# Binding an Exposed Strand on a Bulb-Type Lectin Domain

An exposed strand flanked by tryptophans poses a mixed chemical problem: a binder must replace the water around polar backbone groups while fitting against broad aromatic rings. Here the target is a bulb-type lectin domain-containing protein from Trichomeriaceae, and its partner is a 68-residue minibinder. All structures and binding outcomes below are computed predictions, not experimental observations.

Target sequence: MSDRVSVDERIHPGHAITSPSSEYTLIFQEDSNLVLYRNNDDGQEAIWASNTMHGEDESSENKSLILQGDGNFVLYGAEGETLWASGSGYEGVGSPFVVVQDDGNVCLYDDEVEGRHWETGTAQ

Starting binder: MTRVQRLMFRPGARVLYDGEVYRLSSANSAKSKETGEWEERADVYLEGAKPRNAITLLEDEDFVILGE

The two are predicted to dock like this:
Amino acid sequence: MSDRVSVDERIHPGHAITSPSSEYTLIFQEDSNLVLYRNNDDGQEAIWASNTMHGEDESSENKSLILQGDGNFVLYGAEGETLWASGSGYEGVGSPFVVVQDDGNVCLYDDEVEGRHWETGTAQ
Amino acid sequence: MTRVQRLMFRPGARVLYDGEVYRLSSANSAKSKETGEWEERADVYLEGAKPRNAITLLEDEDFVILGE
């Protein structure tokens, strides 16, 4: 299981990425919520969420999560509306990726542009 | 609804905080390391700065949502 999302990679509900040690999982859930879990022996503990879970009259069909070429990490609704965004767009984007780390943080880095461009701020 | 909850529905929003205009990077929920309780967060950065310079505002901070 991959630990990262690359630029222009489209993530659909049910897809997960997992830190290299498997201690942390970021999952775009079937309820449309984007959730970071800490994995332990007895199950998972949610530690961060986008709060995009849908109501009873909606589904996750045709929703997507994408790391865009402008450096923004965006969760789109079925009609292309923005439901959540990292808000991290920047000029001169090179080769961005979002990675789930063994410290429990989820970070946006760029191989060609130094620095942490966005994070969940969940390092344990 | 709290102000941070309203920001969850407003990607790209701006807030006035400490006399300066900030842009919303993202709004989210996370567990506090100190208390173990869920807290709602607005990650904001100065207008004209970069999102990586974002600071986190909680509901007890003295900020105003602009354009509301």

Initially, the binder's second strand forms backbone hydrogen bonds with target Ile47, Ala49 and Gly87. Every swap is made in the binder, on the running best, and is carried forward only where stated.

## 1. Positions 8 and 41

With alanine in place of Met8 and isoleucine in place of Arg41, the binder's predicted grip loosens. Met8, in the helix, rests against target Asn51, while Arg41, in the third strand, grazes target Thr120 and Gly121. The variant cannot be placed reliably, leaving the cause open.

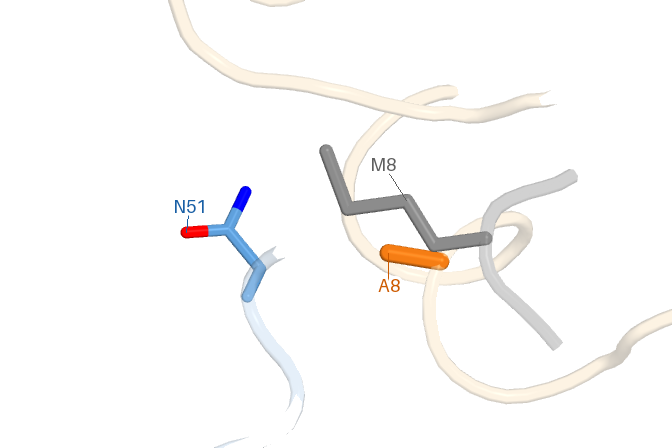
Alanine in place of Met8 near target Asn51, with the old side chain gray, the new orange and the target blue. Each close-up shows one of several predicted models, with close polar atoms joined by dashes; the text counts only contacts that most of the models share.

## 2. Positions 31 and 38

Arginine in place of Lys31 with histidine in place of Trp38 is predicted to reduce affinity. Lys31 forms a salt bridge with target Glu45, and Trp38 covers target Ala46, Ile47 and Trp48. No dependable pose emerges, but histidine's smaller ring may cover this nonpolar patch poorly.

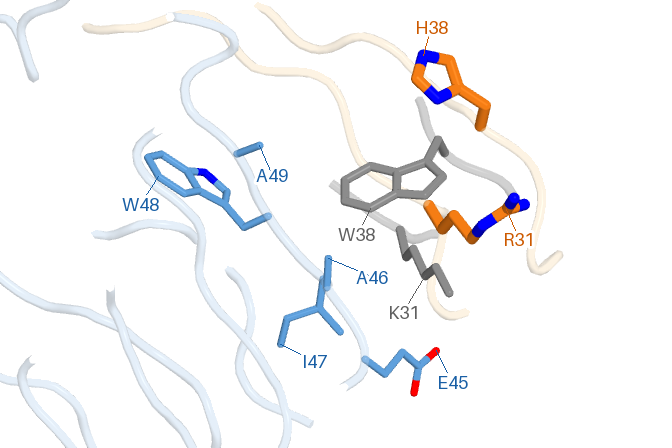
Arginine in place of Lys31 and histidine in place of Trp38, overlaid on the earlier pose beside target Glu45 to Ala49.

## 3. Positions 28 and 51

As for valine in place of Asn28 and serine in place of Pro51, the binder is expected to bind far worse. Asn28 hydrogen-bonds to target Trp48, and binder Pro51 lies against target Gly87 and Ser88. The new arrangement is uncertain, though valine's lack of a polar group may contribute.

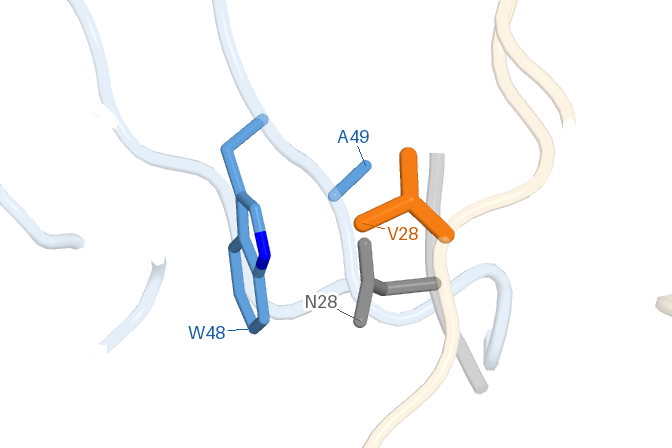
Valine in place of Asn28, overlaid on the earlier pose near target Trp48 and Ala49.

## 4. Positions 9 and 28

The computed effect of proline in place of Phe9 and glutamate in place of Asn28 is improved engagement. Glu28 still leans on target Trp48, but the hydrogen bond moves to target Trp84, whose indole NH plausibly suits a carboxylate. Pro9 brushes target Thr82 and Leu83, where phenylalanine made no lasting contact, and binder Pro11 reaches target Ala85. Both swaps are carried forward, their contributions unseparated.

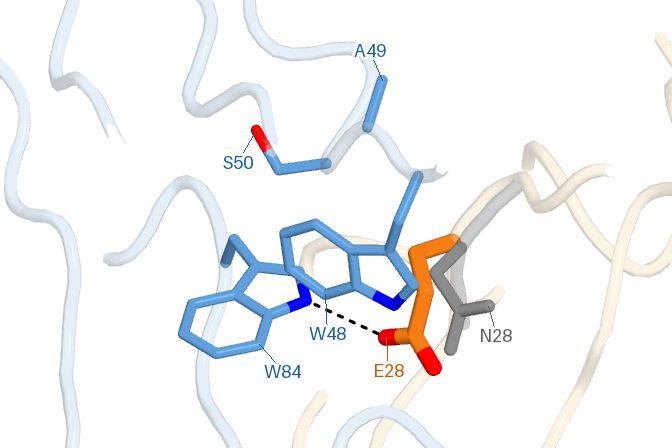
Glutamate in place of Asn28, with target Trp48 and Trp84.

## 5. Positions 27 and 41

The binder takes histidine in place of Ala27 and leucine in place of Arg41, and its modelled grip loosens greatly. His27 meets target Asn51 but loses alanine's backbone hydrogen bond to target Trp84, while Leu41 makes no sustained contact. Binder Ser25 also loses its bond to target Ser86, suggesting that added bulk displaces the strand.

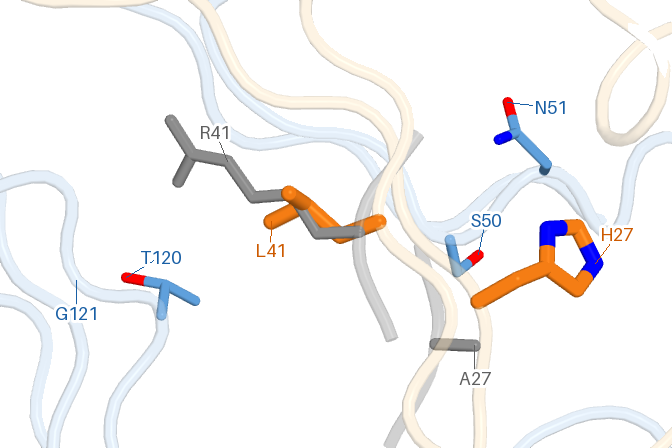
Histidine in place of Ala27 and leucine in place of Arg41, with target Asn51, Thr120 and Gly121.

## 6. Positions 29 and 52

Leucine in place of Ser29 with asparagine in place of Arg52 is predicted to reduce affinity sharply. Ser29 hydrogen-bonds to target Ala49 and Asn51; Arg52 bonds to the backbone of target Glu114 and lies against Gly115 and His117. Asparagine may be too short to reach them, although no trustworthy pose confirms this.

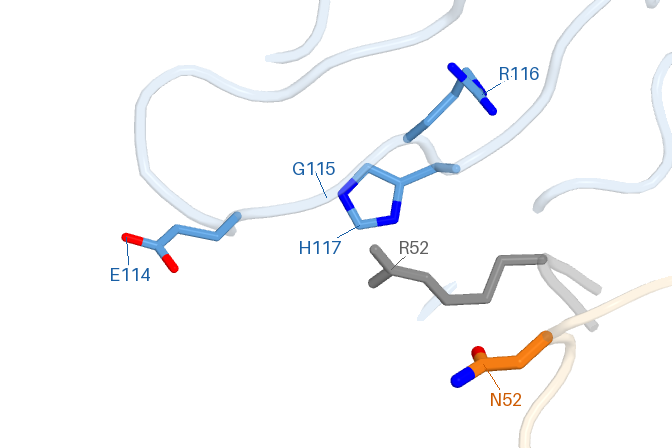
Asparagine in place of Arg52, overlaid on the earlier pose beside target Glu114 to His117.

## 7. Positions 29 and 52

As for valine in place of Ser29 and proline in place of Arg52, predicted binding ends up far worse. Neither side chain can donate the former hydrogen bonds to target Asn51 and Glu114. With the binder's placement unresolved, neither swap can be singled out.

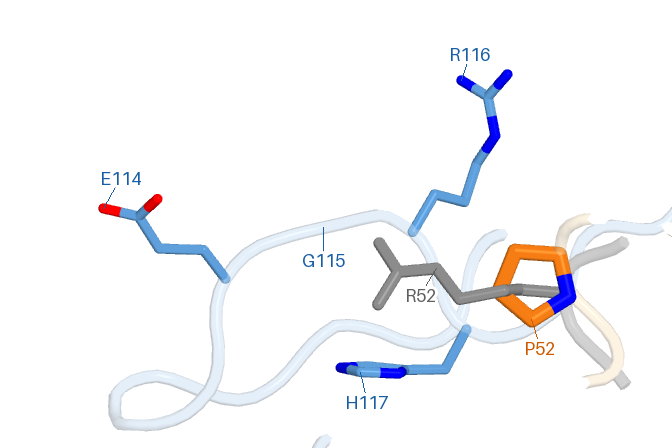
Proline in place of Arg52, overlaid on the earlier pose beside target Glu114 to His117.

## 8. Positions 9 and 29

The computed effect of methionine in place of Pro9 and alanine in place of Ser29 is greatly reduced engagement. Ala29 keeps the backbone pairing with target Ala49 but no longer reaches Asn51. The binder's loop also gives up light contacts at position 9, and Pro11 leaves target Ala85. Either region could explain the decline.

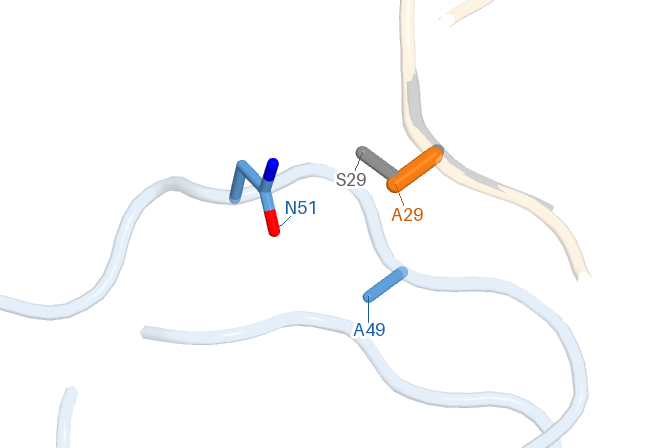
Alanine in place of Ser29, with target Ala49 and Asn51.

## 9. Positions 41 and 45

With histidine in place of Arg41 and methionine in place of Tyr45, the predicted grip is much looser. The original third-strand residues only skim the target, Arg41 at Thr120 and Gly121, and Tyr45 at Gly87. Such faint contacts do not explain the loss, and the variant has no reliable pose.

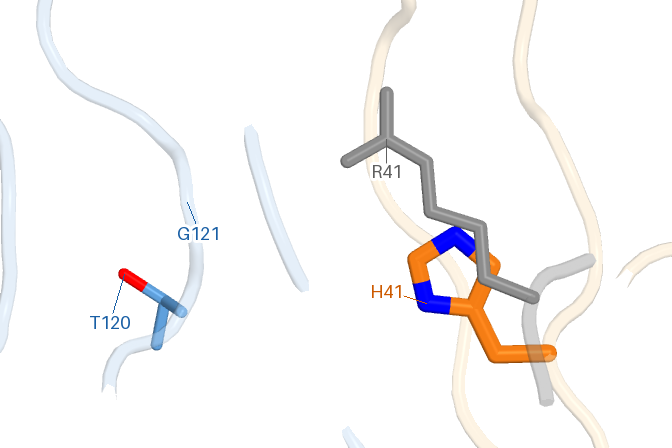
Histidine in place of Arg41, near target Thr120 and Gly121.

## 10. Positions 31 and 41

Alanine in place of Lys31 with lysine in place of Arg41 is predicted to reduce affinity. Ala31 retains backbone pairing with target Ile47 but loses side-chain packing there and the salt bridge to target Glu45. Lys41 grazes target Trp48 and Thr120. Contacts gained elsewhere apparently fail to compensate.

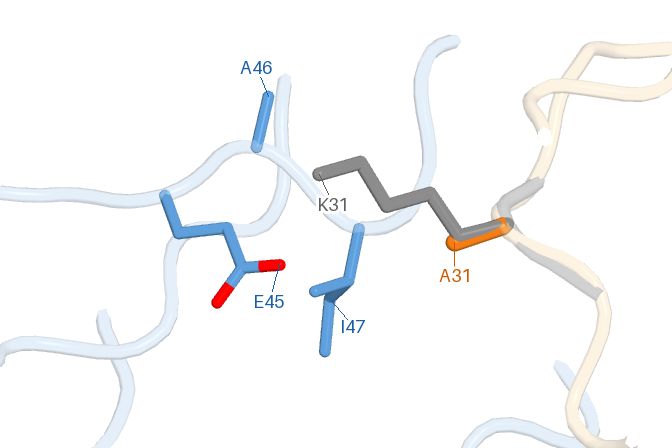
Alanine in place of Lys31, beside target Glu45, Ala46 and Ile47.

## 11. Positions 27 and 52

As for tyrosine in place of Ala27 and lysine in place of Arg52, the binder is expected to bind far worse. Its position is undetermined. Tyrosine may crowd the backbone bond to target Trp84, while lysine keeps the charge but lacks arginine's flat, branched head for engaging target Glu114 and His117.

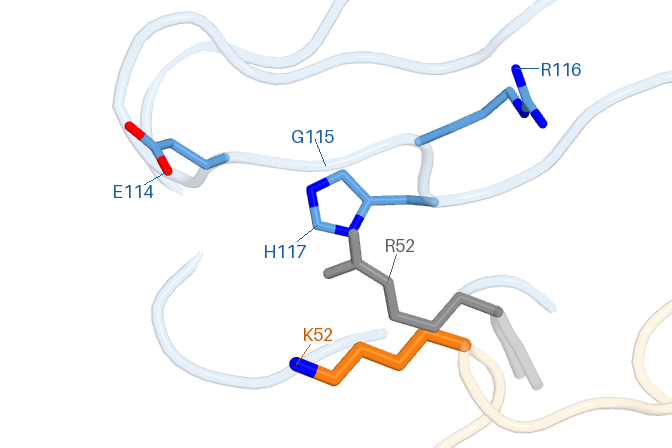
Lysine in place of Arg52, overlaid on the earlier pose beside target Glu114 to His117.

## 12. Positions 5 and 8

The computed effect of glutamate in place of Gln5 and lysine in place of Met8 is greatly improved engagement. Where methionine simply touched target Asn51, Lys8 hydrogen-bonds to the backbone of target Ser50 and Asn51 and lies against Ser50 and Trp84. Its ammonium group probably suits the loop's exposed carbonyls. Glu5 adds a faint contact with target Asn51. Both swaps are carried forward, though neither is tested alone.

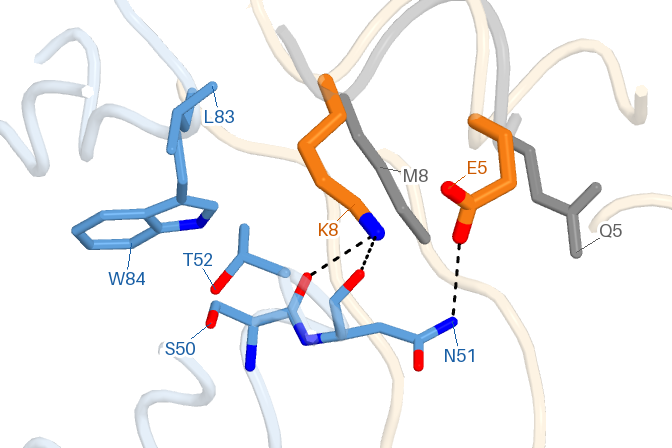
Glutamate in place of Gln5 and lysine in place of Met8, with target Ser50, Asn51 and Trp84.

## 13. Positions 30 and 38

The binder takes glutamine in place of Ala30 and isoleucine in place of Trp38, and its modelled grip weakens severely. Both original residues sit against target Trp48, with Trp38 spanning target Ala46 to Ala49. No credible complex results; crowding at position 30 and lost coverage at 38 are both plausible.

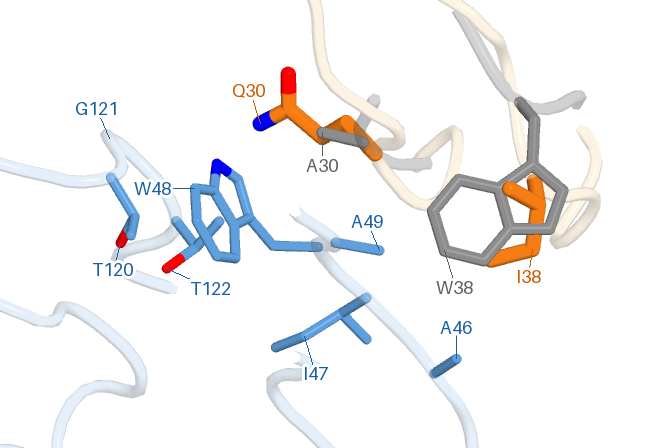
Glutamine in place of Ala30 and isoleucine in place of Trp38, with target Ala46 to Ala49.

## 14. Positions 26 and 33

Asparagine in place of Ser26 with arginine in place of Lys33 is predicted to reduce affinity greatly. Position 26 trades contacts with target Trp84 and Trp118 for bonds to the backbone of Ala85 and Ser86, while position 33 shifts from target Ala123 to Gln124. Binder Lys8 leaves target Ser50 and Asn51 for Met53, suggesting that the interface slips.

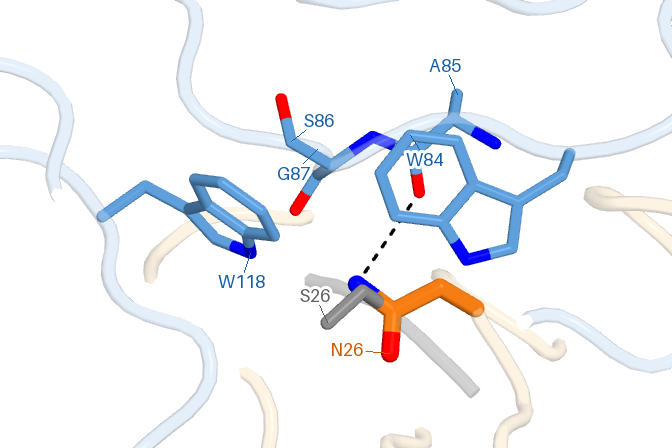
Asparagine in place of Ser26, with target Trp84, Ala85, Ser86 and Trp118.

## 15. Positions 28 and 29

As for lysine in place of Glu28 and tyrosine in place of Ser29, predicted binding is far worse. Lysine's charged side chain cannot accept a hydrogen bond from target Trp84, and tyrosine may obstruct pairing with target Ala49. Without a settled pose, both explanations remain tentative.

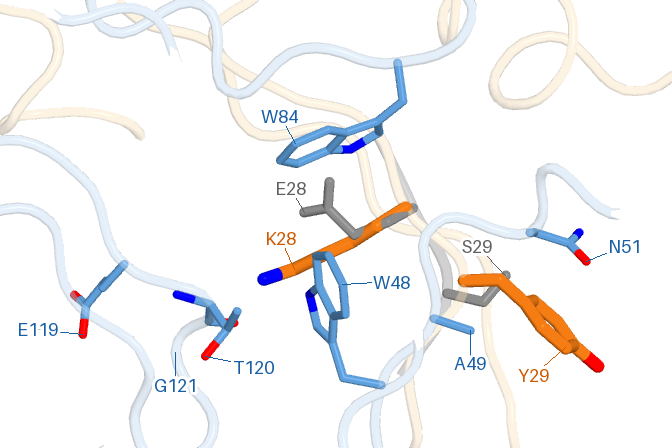
Lysine in place of Glu28 and tyrosine in place of Ser29, overlaid on the earlier pose near target Trp48, Ala49 and Trp84.

## 16. Positions 3 and 29

The computed effect of lysine in place of Arg3 and valine in place of Ser29 is improved engagement. Ser29 by now lacks its bond to target Asn51; valine preserves the backbone pairing and nestles against target Ala49 and Asn51. Position 3 makes no persistent contact, though an indirect contribution remains possible. Both swaps are carried forward. Valine's poor showing in variant 7 may reflect the accompanying proline or the earlier background.

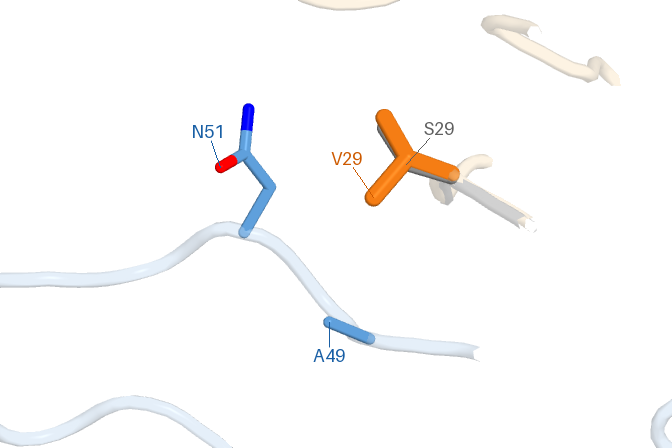
Valine in place of Ser29, with target Ala49 and Asn51.

## 17. Positions 5 and 38

With leucine in place of both Glu5 and Trp38, the predicted grip loosens drastically. Glu5 now hydrogen-bonds to target Asn51, which leucine's side chain cannot do, and leucine offers less surface than tryptophan to target Ala46 through Trp48. Either loss may matter, but the variant's placement is uncertain.

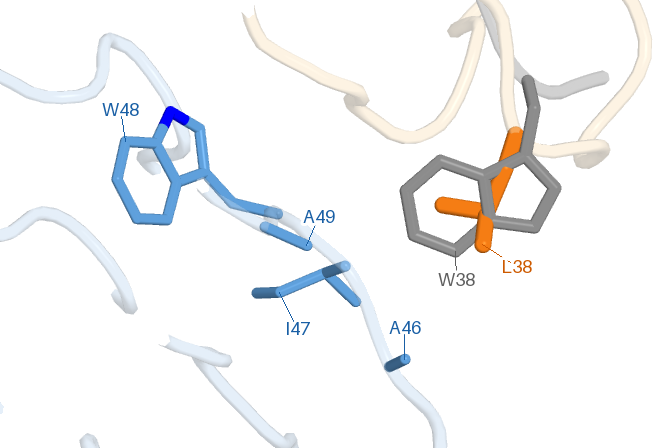
Leucine in place of Trp38, beside target Ala46 to Ala49.

## 18. Positions 27 and 30

Glutamate in place of Ala27 with arginine in place of Ala30 is predicted to reduce affinity steeply. Ala27 bonds through its backbone to target Trp84, and Ala30 abuts target Trp48. Long, charged side chains probably fit badly in such close quarters, although no dependable structure shows this.

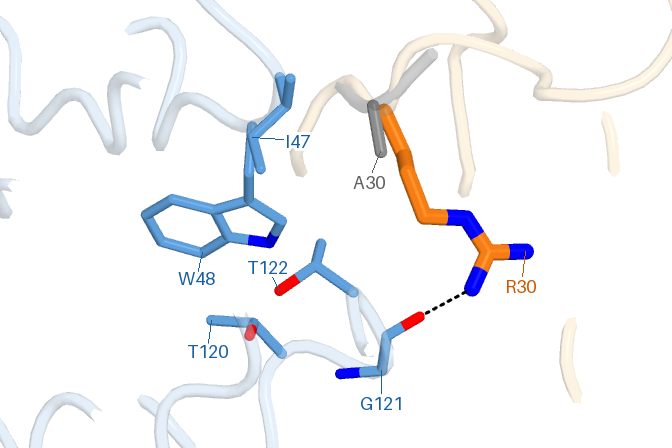
Arginine in place of Ala30, near target Ile47, Trp48 and Thr120 to Thr122.

## 19. Positions 8 and 28

As for arginine in place of Lys8 and lysine in place of Glu28, the binder is expected to bind far worse. The pose is unresolved. Lysine again removes the acceptor facing target Trp84, so arginine's own suitability for target Ser50 and Asn51 cannot be judged.

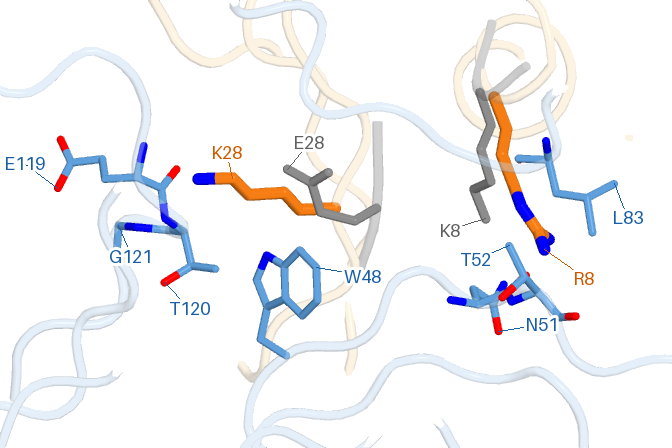
Arginine in place of Lys8 and lysine in place of Glu28, overlaid on the earlier pose near target Trp48 and Asn51.

## What the predictions favor

Variant 16 is the overall best, with a confidently modelled interface and far better predicted binding than the start. It carries Lys3, Glu5, Lys8, Pro9, Glu28 and Val29.

Final binder: MTKVERLKPRPGARVLYDGEVYRLSSAEVAKSKETGEWEERADVYLEGAKPRNAITLLEDEDFVILGE

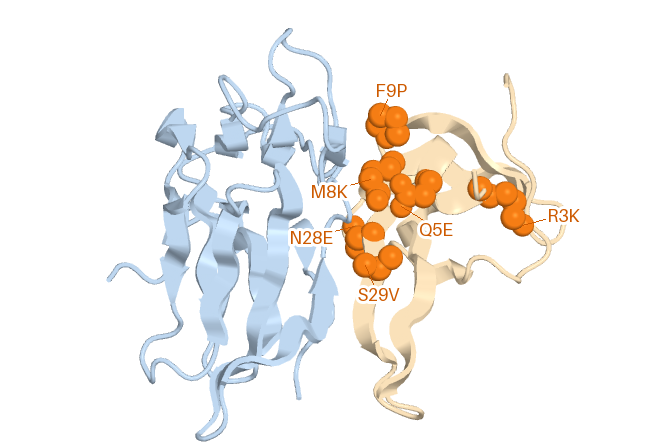
The final complex, with the target pale blue, the binder pale orange and side chains changed from the start as orange spheres.

Because every swap comes paired, individual preferences are inferences. The predictions favor a binder strand whose backbone pairs with target Ile47, Ala49 and Gly87, with small side chains at 26, 27 and 30 beside the target's tryptophans. They favor a hydrogen-bond acceptor at 28 for target Trp84, compact valine at 29, and helix residues Glu5 and Lys8 bonding to the target loop around Asn51.

Around this core, the models prefer a broad aromatic ring at binder position 38, a positive charge at 31 facing target Glu45, and arginine at 52 reaching the backbone of target Glu114. They disfavor bulk at the strand's small positions, lysine at 28, smaller side chains at 38, and new contacts gained at the expense of those with the target's tryptophans.